# Mutating a minibinder against sarcosine oxidase subunit gamma

The binder covered a surface of sarcosine oxidase subunit gamma formed by a strand near the N-terminus and the helix near the C-terminus. The starting design, a 74-residue minibinder, laid its first strand alongside the target's strand and brought its second helix against the target's helix.

Target sequence: MADGSNMAGFEMAAYDCSILQLEGWDGAMAQFEVVLNRMLGGPLPNKVGDTARHDDELVIRIAPRRFWLLCDGPPPVLDIDAELGCALQLGEGRIRLRLSGRGLKQVLERCVAADWETLGDGRAVQTGLDRMPVLLLRRSGFECDLLVPRSLSKGLMEWIADASAAAT

Starting binder sequence: MKSLKEQAREIVKKKISFEEKLELLDELARKNGGVLRMIFDEDGKDPKVQVIDAKDPEGIIFSVEEFRKNEKKN

Structure prediction before any mutation:
Amino acid sequence: MADGSNMAGFEMAAYDCSILQLEGWDGAMAQFEVVLNRMLGGPLPNKVGDTARHDDELVIRIAPRRFWLLCDGPPPVLDIDAELGCALQLGEGRIRLRLSGRGLKQVLERCVAADWETLGDGRAVQTGLDRMPVLLLRRSGFECDLLVPRSLSKGLMEWIADASAAAT
Amino acid sequence: MKSLKEQAREIVKKKISFEEKLELLDELARKNGGVLRMIFDEDGKDPKVQVIDAKDPEGIIFSVEEFRKNEKKN
């Protein structure tokens, strides 16, 4: 019953992920995106911060010419024409810290330098949390992912727990 | 052969930092196809740490007080 419908609490959980960075060259982006669309099997995110889901993979446009492909398992091998752009394996250097629950907004307002209300579902923003660089991905009004450096993730979990307790 | 729950209890009893306990529990959970979670009540009081096995979705739960009981300090 601790999971009852009236709880305003939240939870956070750590998940492995891997990241393939995809970047197109200046002057080649139109063709690069056509090629990526074909390879990934669907439309790419239009604006910086937009995301698009293709099967079990999430594509995030993190800069005008740069995407991250966020994978639960090994990322695909993409044969990118070097004249159009490149793919860089960032590996598992970041971990996905999932925060969820009715209390999520309150926690984020105290912890993260981002305007949660205006972010929108399926959007991502680079921001800071206790001076740590994080990518905040809004999944829904009550669920988000923080992509954080793996080496800092457990210190971040402890910090969030302490910050949440201090708010009361 | 020790169960996941027995291994988790041994980690929490170690005289190491809160962060180090979380690291070891996370590794233990992942090796067993599970996940490390922290759960907070409505008031943010009494956060709990949960280690889930792929075969046991409730897993084992520790209070933060249990974590800090044997925590190493300078």

Every structure and outcome here came from a model's prediction, not from an experiment. All mutations were in the binder, and each variant was compared with the parent sequence, the best design up to that point.

## 1. E19R

E19, in the binder's second helix, rested against target K154 and G155, near the like-charged E158. The E19R variant was predicted to perform on par with the parent sequence and was not kept. Arginine touched the same residues without the charge conflict, suggesting that the repulsion had cost little.

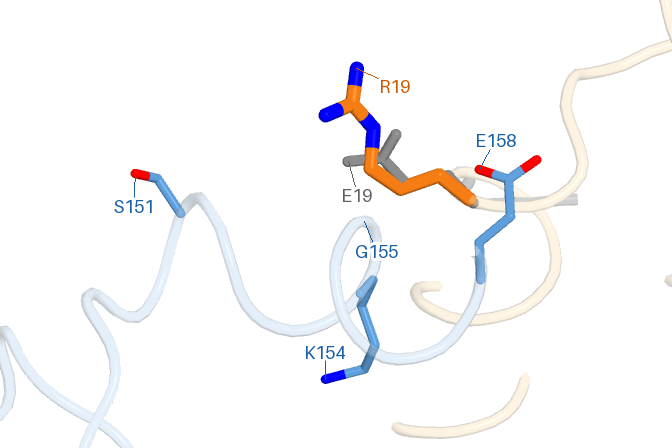
E19R near target K154, G155 and E158, with the old side chain gray, the new one orange and target residues blue. Only one of the repeated predictions is pictured each time, with dashes for its possible hydrogen bonds; the text goes by what most predictions agree on, which may be fewer bonds.

## 2. E19L

Leucine next replaced the same glutamate beside target K154 and G155. The model treated E19L as a setback for binding. Leucine touched only K154, and although binder I39 gained contact with target E11, binder L36 lost its backbone hydrogen bond to target A14. Since glutamate and arginine both served, this position may prefer a long, polar side chain of either charge.

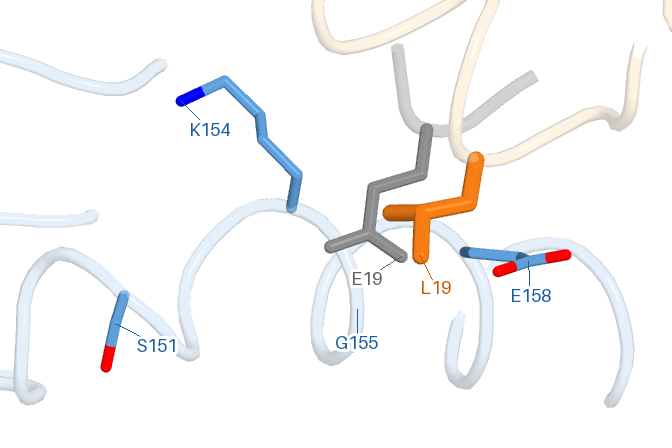
E19L with target S151, K154, G155 and E158.

## 3. F18E

F18, also in the second helix, lay against target E158. F18E seemed to hurt predicted binding severely. No reliable pose emerged, but trading an aromatic ring for a carboxylate would plausibly remove packing and set one negative charge against another.

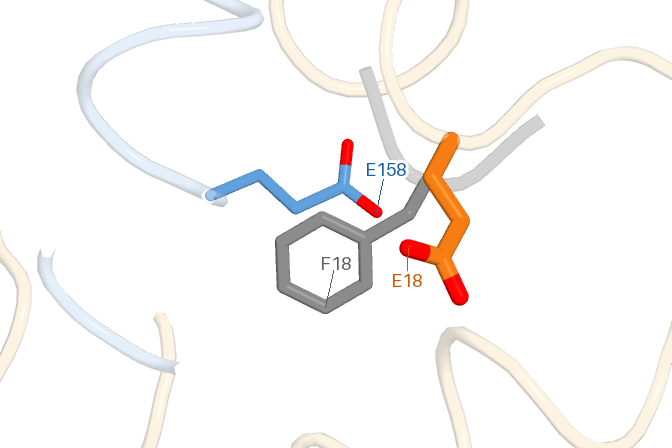
F18E beside target E158.

## 4. F40Y

F40, in the binder's first strand, made backbone hydrogen bonding with target F10 and nestled among F10, M12, A161 and S164. With F40Y, predicted affinity declined steeply, and the binder could not be placed with confidence. Tyrosine adds only a hydroxyl, so this largely nonpolar pocket probably lacked room or a hydrogen-bonding partner for it.

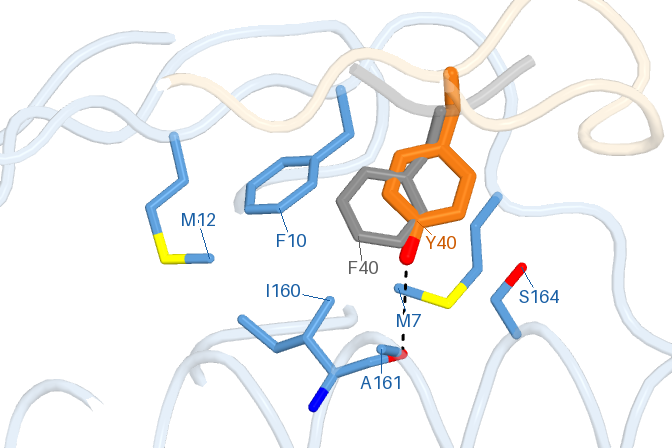
F40Y among target F10, M12, A161 and S164.

## 5. E19L+E42H

Binder E19 contacted target K154 and G155, while loop residue E42 only grazed target N6, M7 and G9. The computed effect of E19L+E42H on binding was unfavorable. Leucine again touched only K154. Histidine met target G4 and A8 and bonded to A8 backbone to backbone, but these gains evidently did not offset the cost already seen with E19L alone.

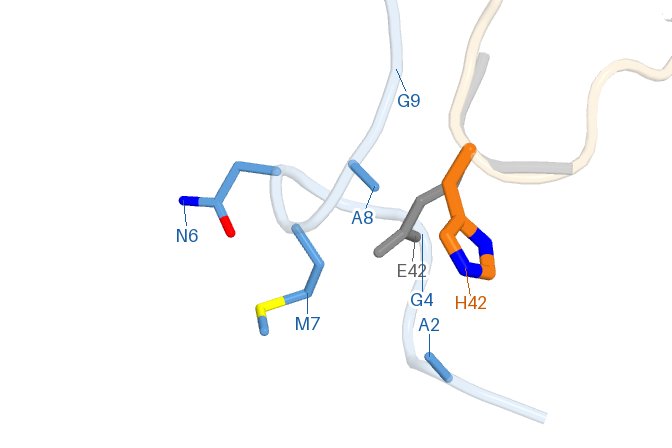
E42H near target G4, N6, M7, A8 and G9.

## 6. D43N

D43, in the same binder loop, brushed target T168. D43N had essentially no effect on the predicted interaction. Asparagine made no lasting target contact, so the aspartate's charge probably contributed little.

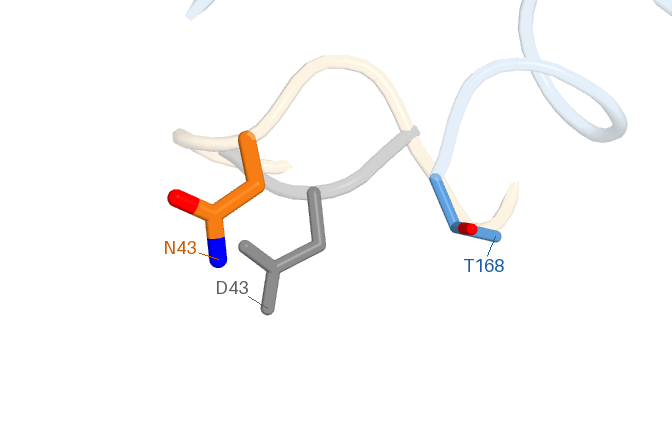
D43N near target T168.

## 7. F18N+R68Q

Binder F18 leaned on target E158, and R68, in the third helix, formed salt bridges with target E158 and D162. The F18N+R68Q variant was predicted to perform worse than the parent sequence, and its pose was uncertain. Losing either the ring or the positive charge facing this acidic patch could have been responsible.

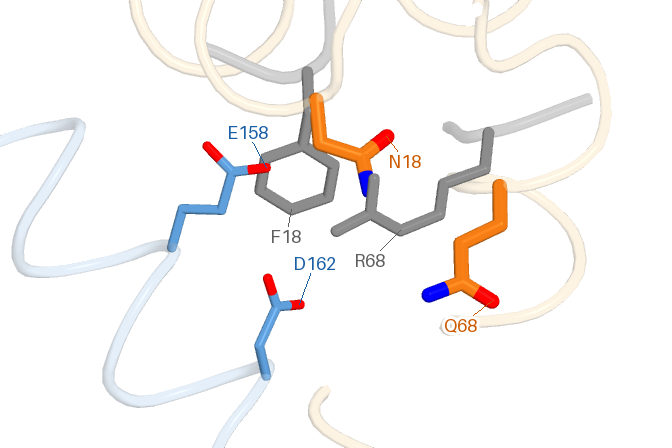
R68Q and F18N with target E158 and D162.

## 8. M38T+E71S

Binder M38 paired with the backbone of target M12 and lay among M12, M157 and A161. Binder loop residue E71 sat near the like-charged target E158. M38T+E71S was a major setback for modelled binding and gave no dependable pose. Short, polar threonine may have left the hydrophobic site underfilled, though neither mutation was tried alone.

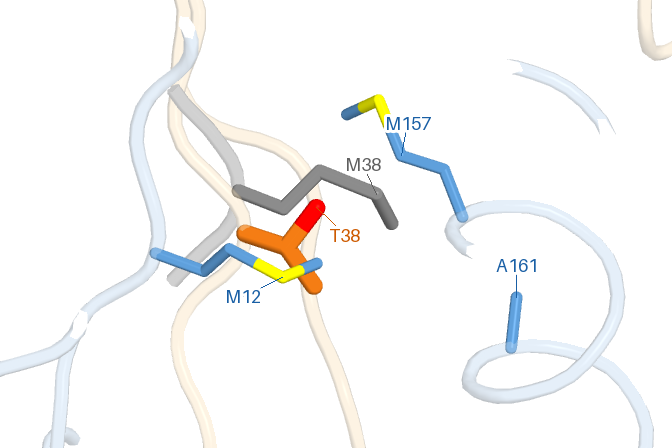
M38T with target M12, M157 and A161.

## 9. R30F+D43T

R30, in the binder's second helix, formed a salt bridge with target D16 close to the positive R150, while binder D43 skimmed target T168. R30F+D43T seemed not to matter for predicted binding. Phenylalanine made no consistent target contact, and binder L36 left target K154. Meanwhile, the backbones of binder T43 and G44 hydrogen-bonded to target T168 and A165, respectively. Gains and losses may have cancelled, or all may have been minor.

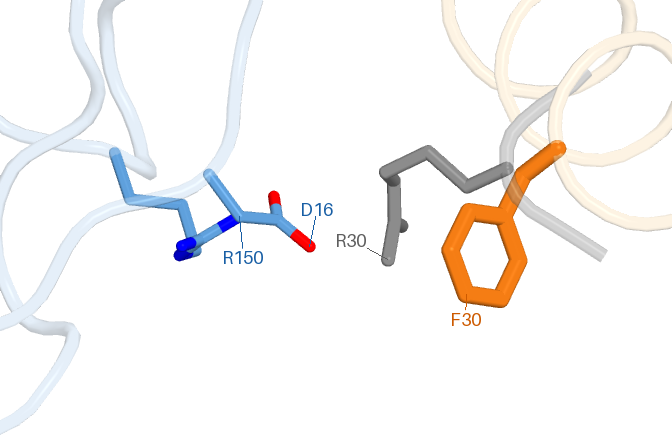
R30F near target D16 and R150.

## 10. F18L+F40Y

Binder F18 covered target E158, and binder F40 occupied the pocket of target F10, M12, A161 and S164. With F18L+F40Y, computed affinity fell far below that of the parent sequence, and no trustworthy pose was found. F40Y alone had produced a similar result, so the effect of leucine at 18 remained unknown.

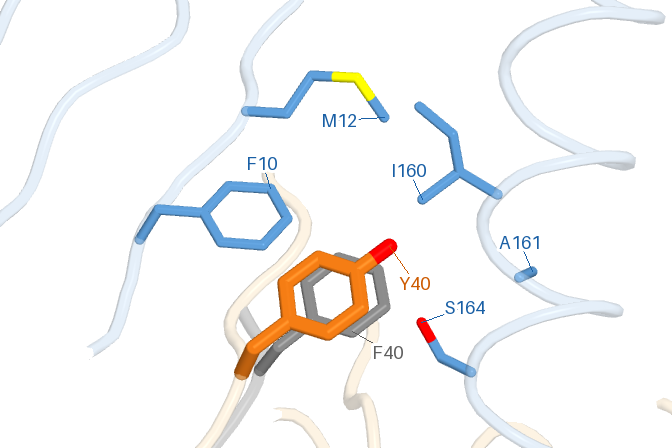
F40Y with target F10, M12, I160, A161 and S164.

## 11. D26Y

D26, in the binder's second helix, touched target K154 and formed a salt bridge with it. The predicted effect of D26Y on binding was favorable, and this variant became the parent sequence. Tyrosine lay against target A14 and K154 and hydrogen-bonded to both the backbone and side chain of D16. Linking the target's helix and strand regions apparently outweighed the loss of the salt bridge and of binder L36's contact with K154.

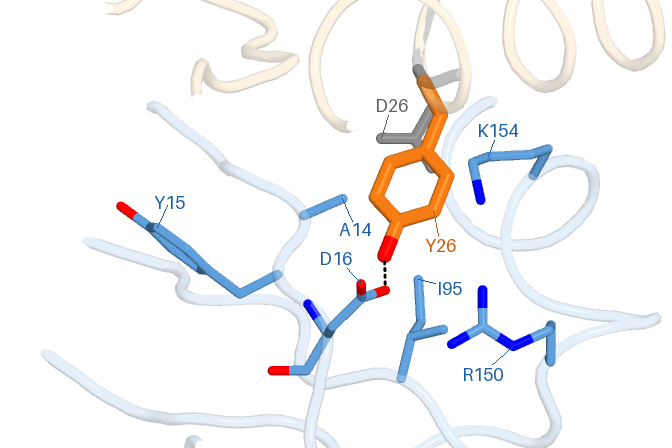
D26Y among target A14, Y15, D16 and K154.

## 12. F18Y+D43A

In the new parent sequence, F18 rested on target E158, and the backbone of D43 hydrogen-bonded to target T168. F18Y+D43A was strongly unfavorable in the prediction. Y18 moved to target A161 and S164, hydrogen-bonding to the latter, while A43 only grazed target M7. Binder Y26 exchanged its bond to the target D16 backbone for one to R150, binder R68 lost its salt bridge to target D162, and binder E71 drew away from target E158. The repositioned ring may have disturbed the interface, but D43A could have contributed.

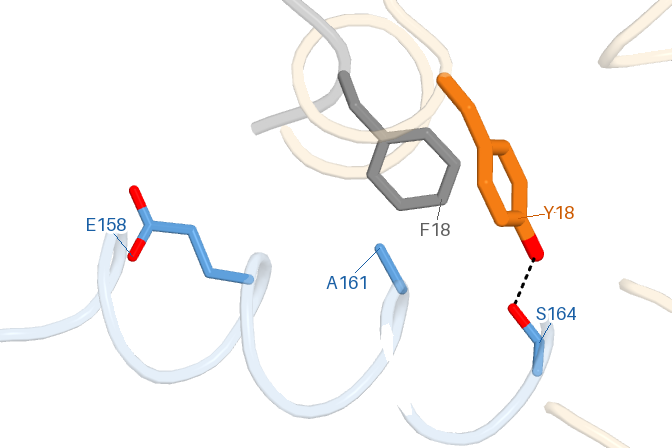
F18Y with target E158, A161 and S164.

## 13. Y26K+E42D

Binder Y26 contacted target A14, D16 and K154, and binder E42 lay against target A8. The Y26K+E42D variant was predicted to perform far worse than the parent sequence. Lysine touched target A14 and M157 but made no hydrogen bonds to D16, and binder F40 lost contact with target S164.

D42 gained a salt bridge with target R102 and a hydrogen bond to the G9 backbone, while binder E19 and I39 picked up contacts with target G155 and E11. Replacing the tyrosine with a positive charge near target K154 was the likelier cause of the decline, although it was not isolated.

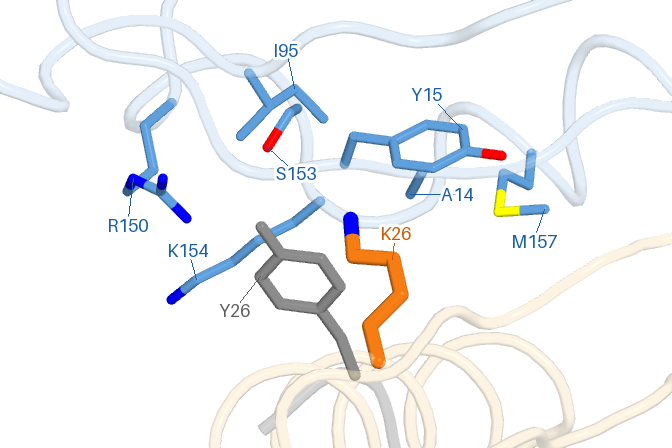
Y26K near target A14, R150, K154 and M157.

## 14. D41P

D41, in the loop just after the binder's first strand, lightly touched target G9. D41P improved predicted binding and joined D26Y in the parent sequence. Proline made similarly faint contact with G9, and binder Y26 gained contact with target Y15. The local contacts did not explain the improvement; proline may have stiffened the strand's exit in a useful conformation.

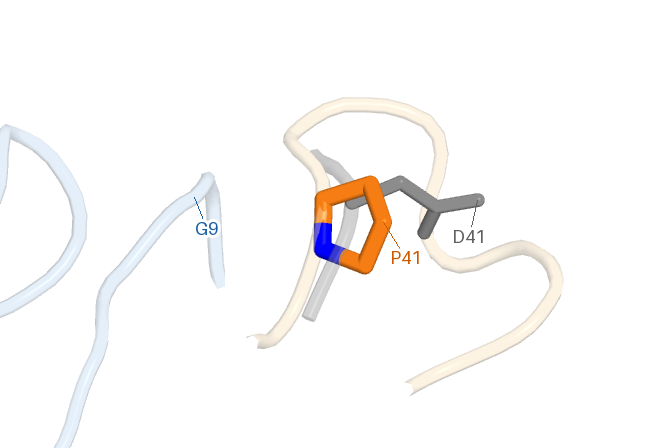
D41P beside target G9.

## 15. L22M

L22, in the binder's second helix, sat against target K154. L22M seemed to make little difference to computed binding and was not kept. The pose nevertheless shifted: M22 met target M157, binder F18 moved from target E158 to I160 and A161, and binder E19 left target K154 and G155 for M157. One set of contacts apparently substituted for another of similar value.

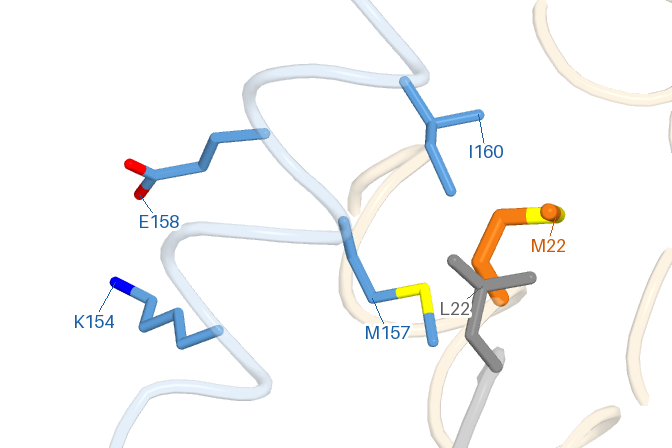
L22M with target K154, M157, E158 and I160.

## 16. R30K+I61S

Binder R30 lay against target D16 and formed a salt bridge with it, near target R150. I61, in the binder's third strand, had no persistent target contact. Predicted affinity rose with R30K+I61S, and both mutations entered the parent sequence. Lysine kept the arginine's interactions, and serine stayed off the interface. Elsewhere, binder F40 and P41 gained backbone hydrogen bonds with target G9. This longer strand pairing may explain the gain, but it could not be credited to either mutation alone.

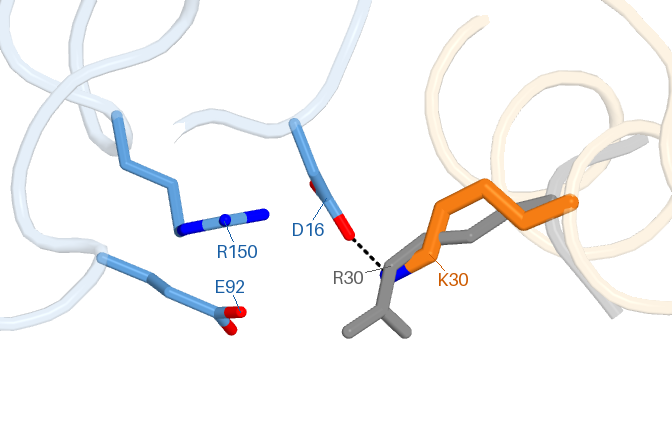
R30K with target D16, E92 and R150.

## 17. K13E+I52L

K13, in the binder's first helix, and I52, in its second strand, had no regular contact with the target. The modelled effect of K13E+I52L on binding was negligible, and the parent sequence stood. Neither new side chain engaged the target, which probably explained the tolerance.

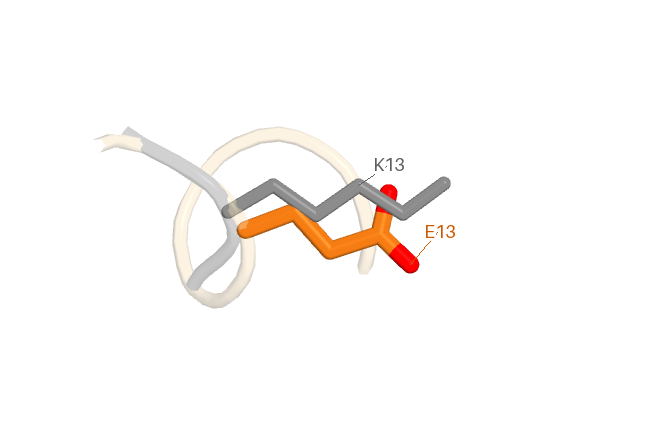
K13E, with no target residue close enough to be drawn.

## The final design and what the target favored

The best design carried D26Y+R30K+D41P+I61S. It was predicted to bind far better than the starting design, with a confidently modelled interface.

Final binder sequence: MKSLKEQAREIVKKKISFEEKLELLYELAKKNGGVLRMIFPEDGKDPKVQVIDAKDPEGISFSVEEFRKNEKKN

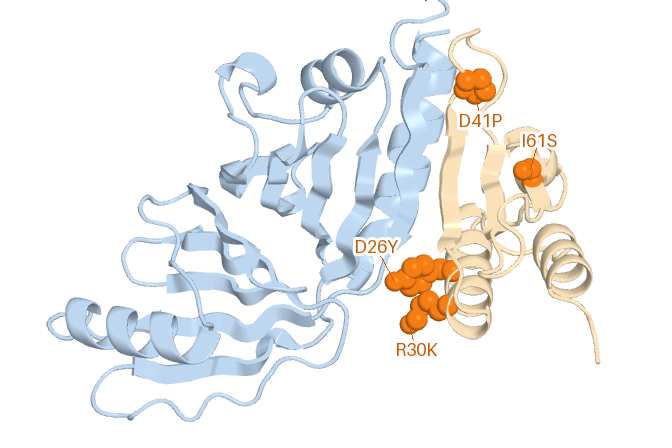
The whole final complex, with the target pale blue, the binder pale orange and side chains that differ from the start as orange spheres.

The predictions favored a binder strand whose backbone, at L36, M38, F40 and P41, paired with target A14, M12, F10 and G9. Phenylalanine suited position 40 in the pocket of target F10, M12, A161 and S164, and proline suited 41. Methionine at 38, against target M12 and M157, also appeared worth keeping, although it was changed only in a double mutant.

On the binder's second helix, the predictions favored tyrosine at 26, which finally touched target A14, Y15, I95 and K154 and hydrogen-bonded to D16. They also favored phenylalanine at 18 over target E158, and a long, polar residue at 19. The final design held salt bridges from binder E23, K30, R37 and R68 to target K154, D16, E11 and the E158/D162 pair, respectively, though none was tested in isolation.

The clearest substitutions to avoid, by these predictions, were tyrosine at 40, glutamate at 18 and leucine at 19. Lysine at 26, threonine at 38, glutamine at 68 and the other replacements at 18 were suspect, having appeared only in unfavorable pairs. Extra contacts from the binder loop at 42 and 43 were not enough to improve any variant's predicted binding.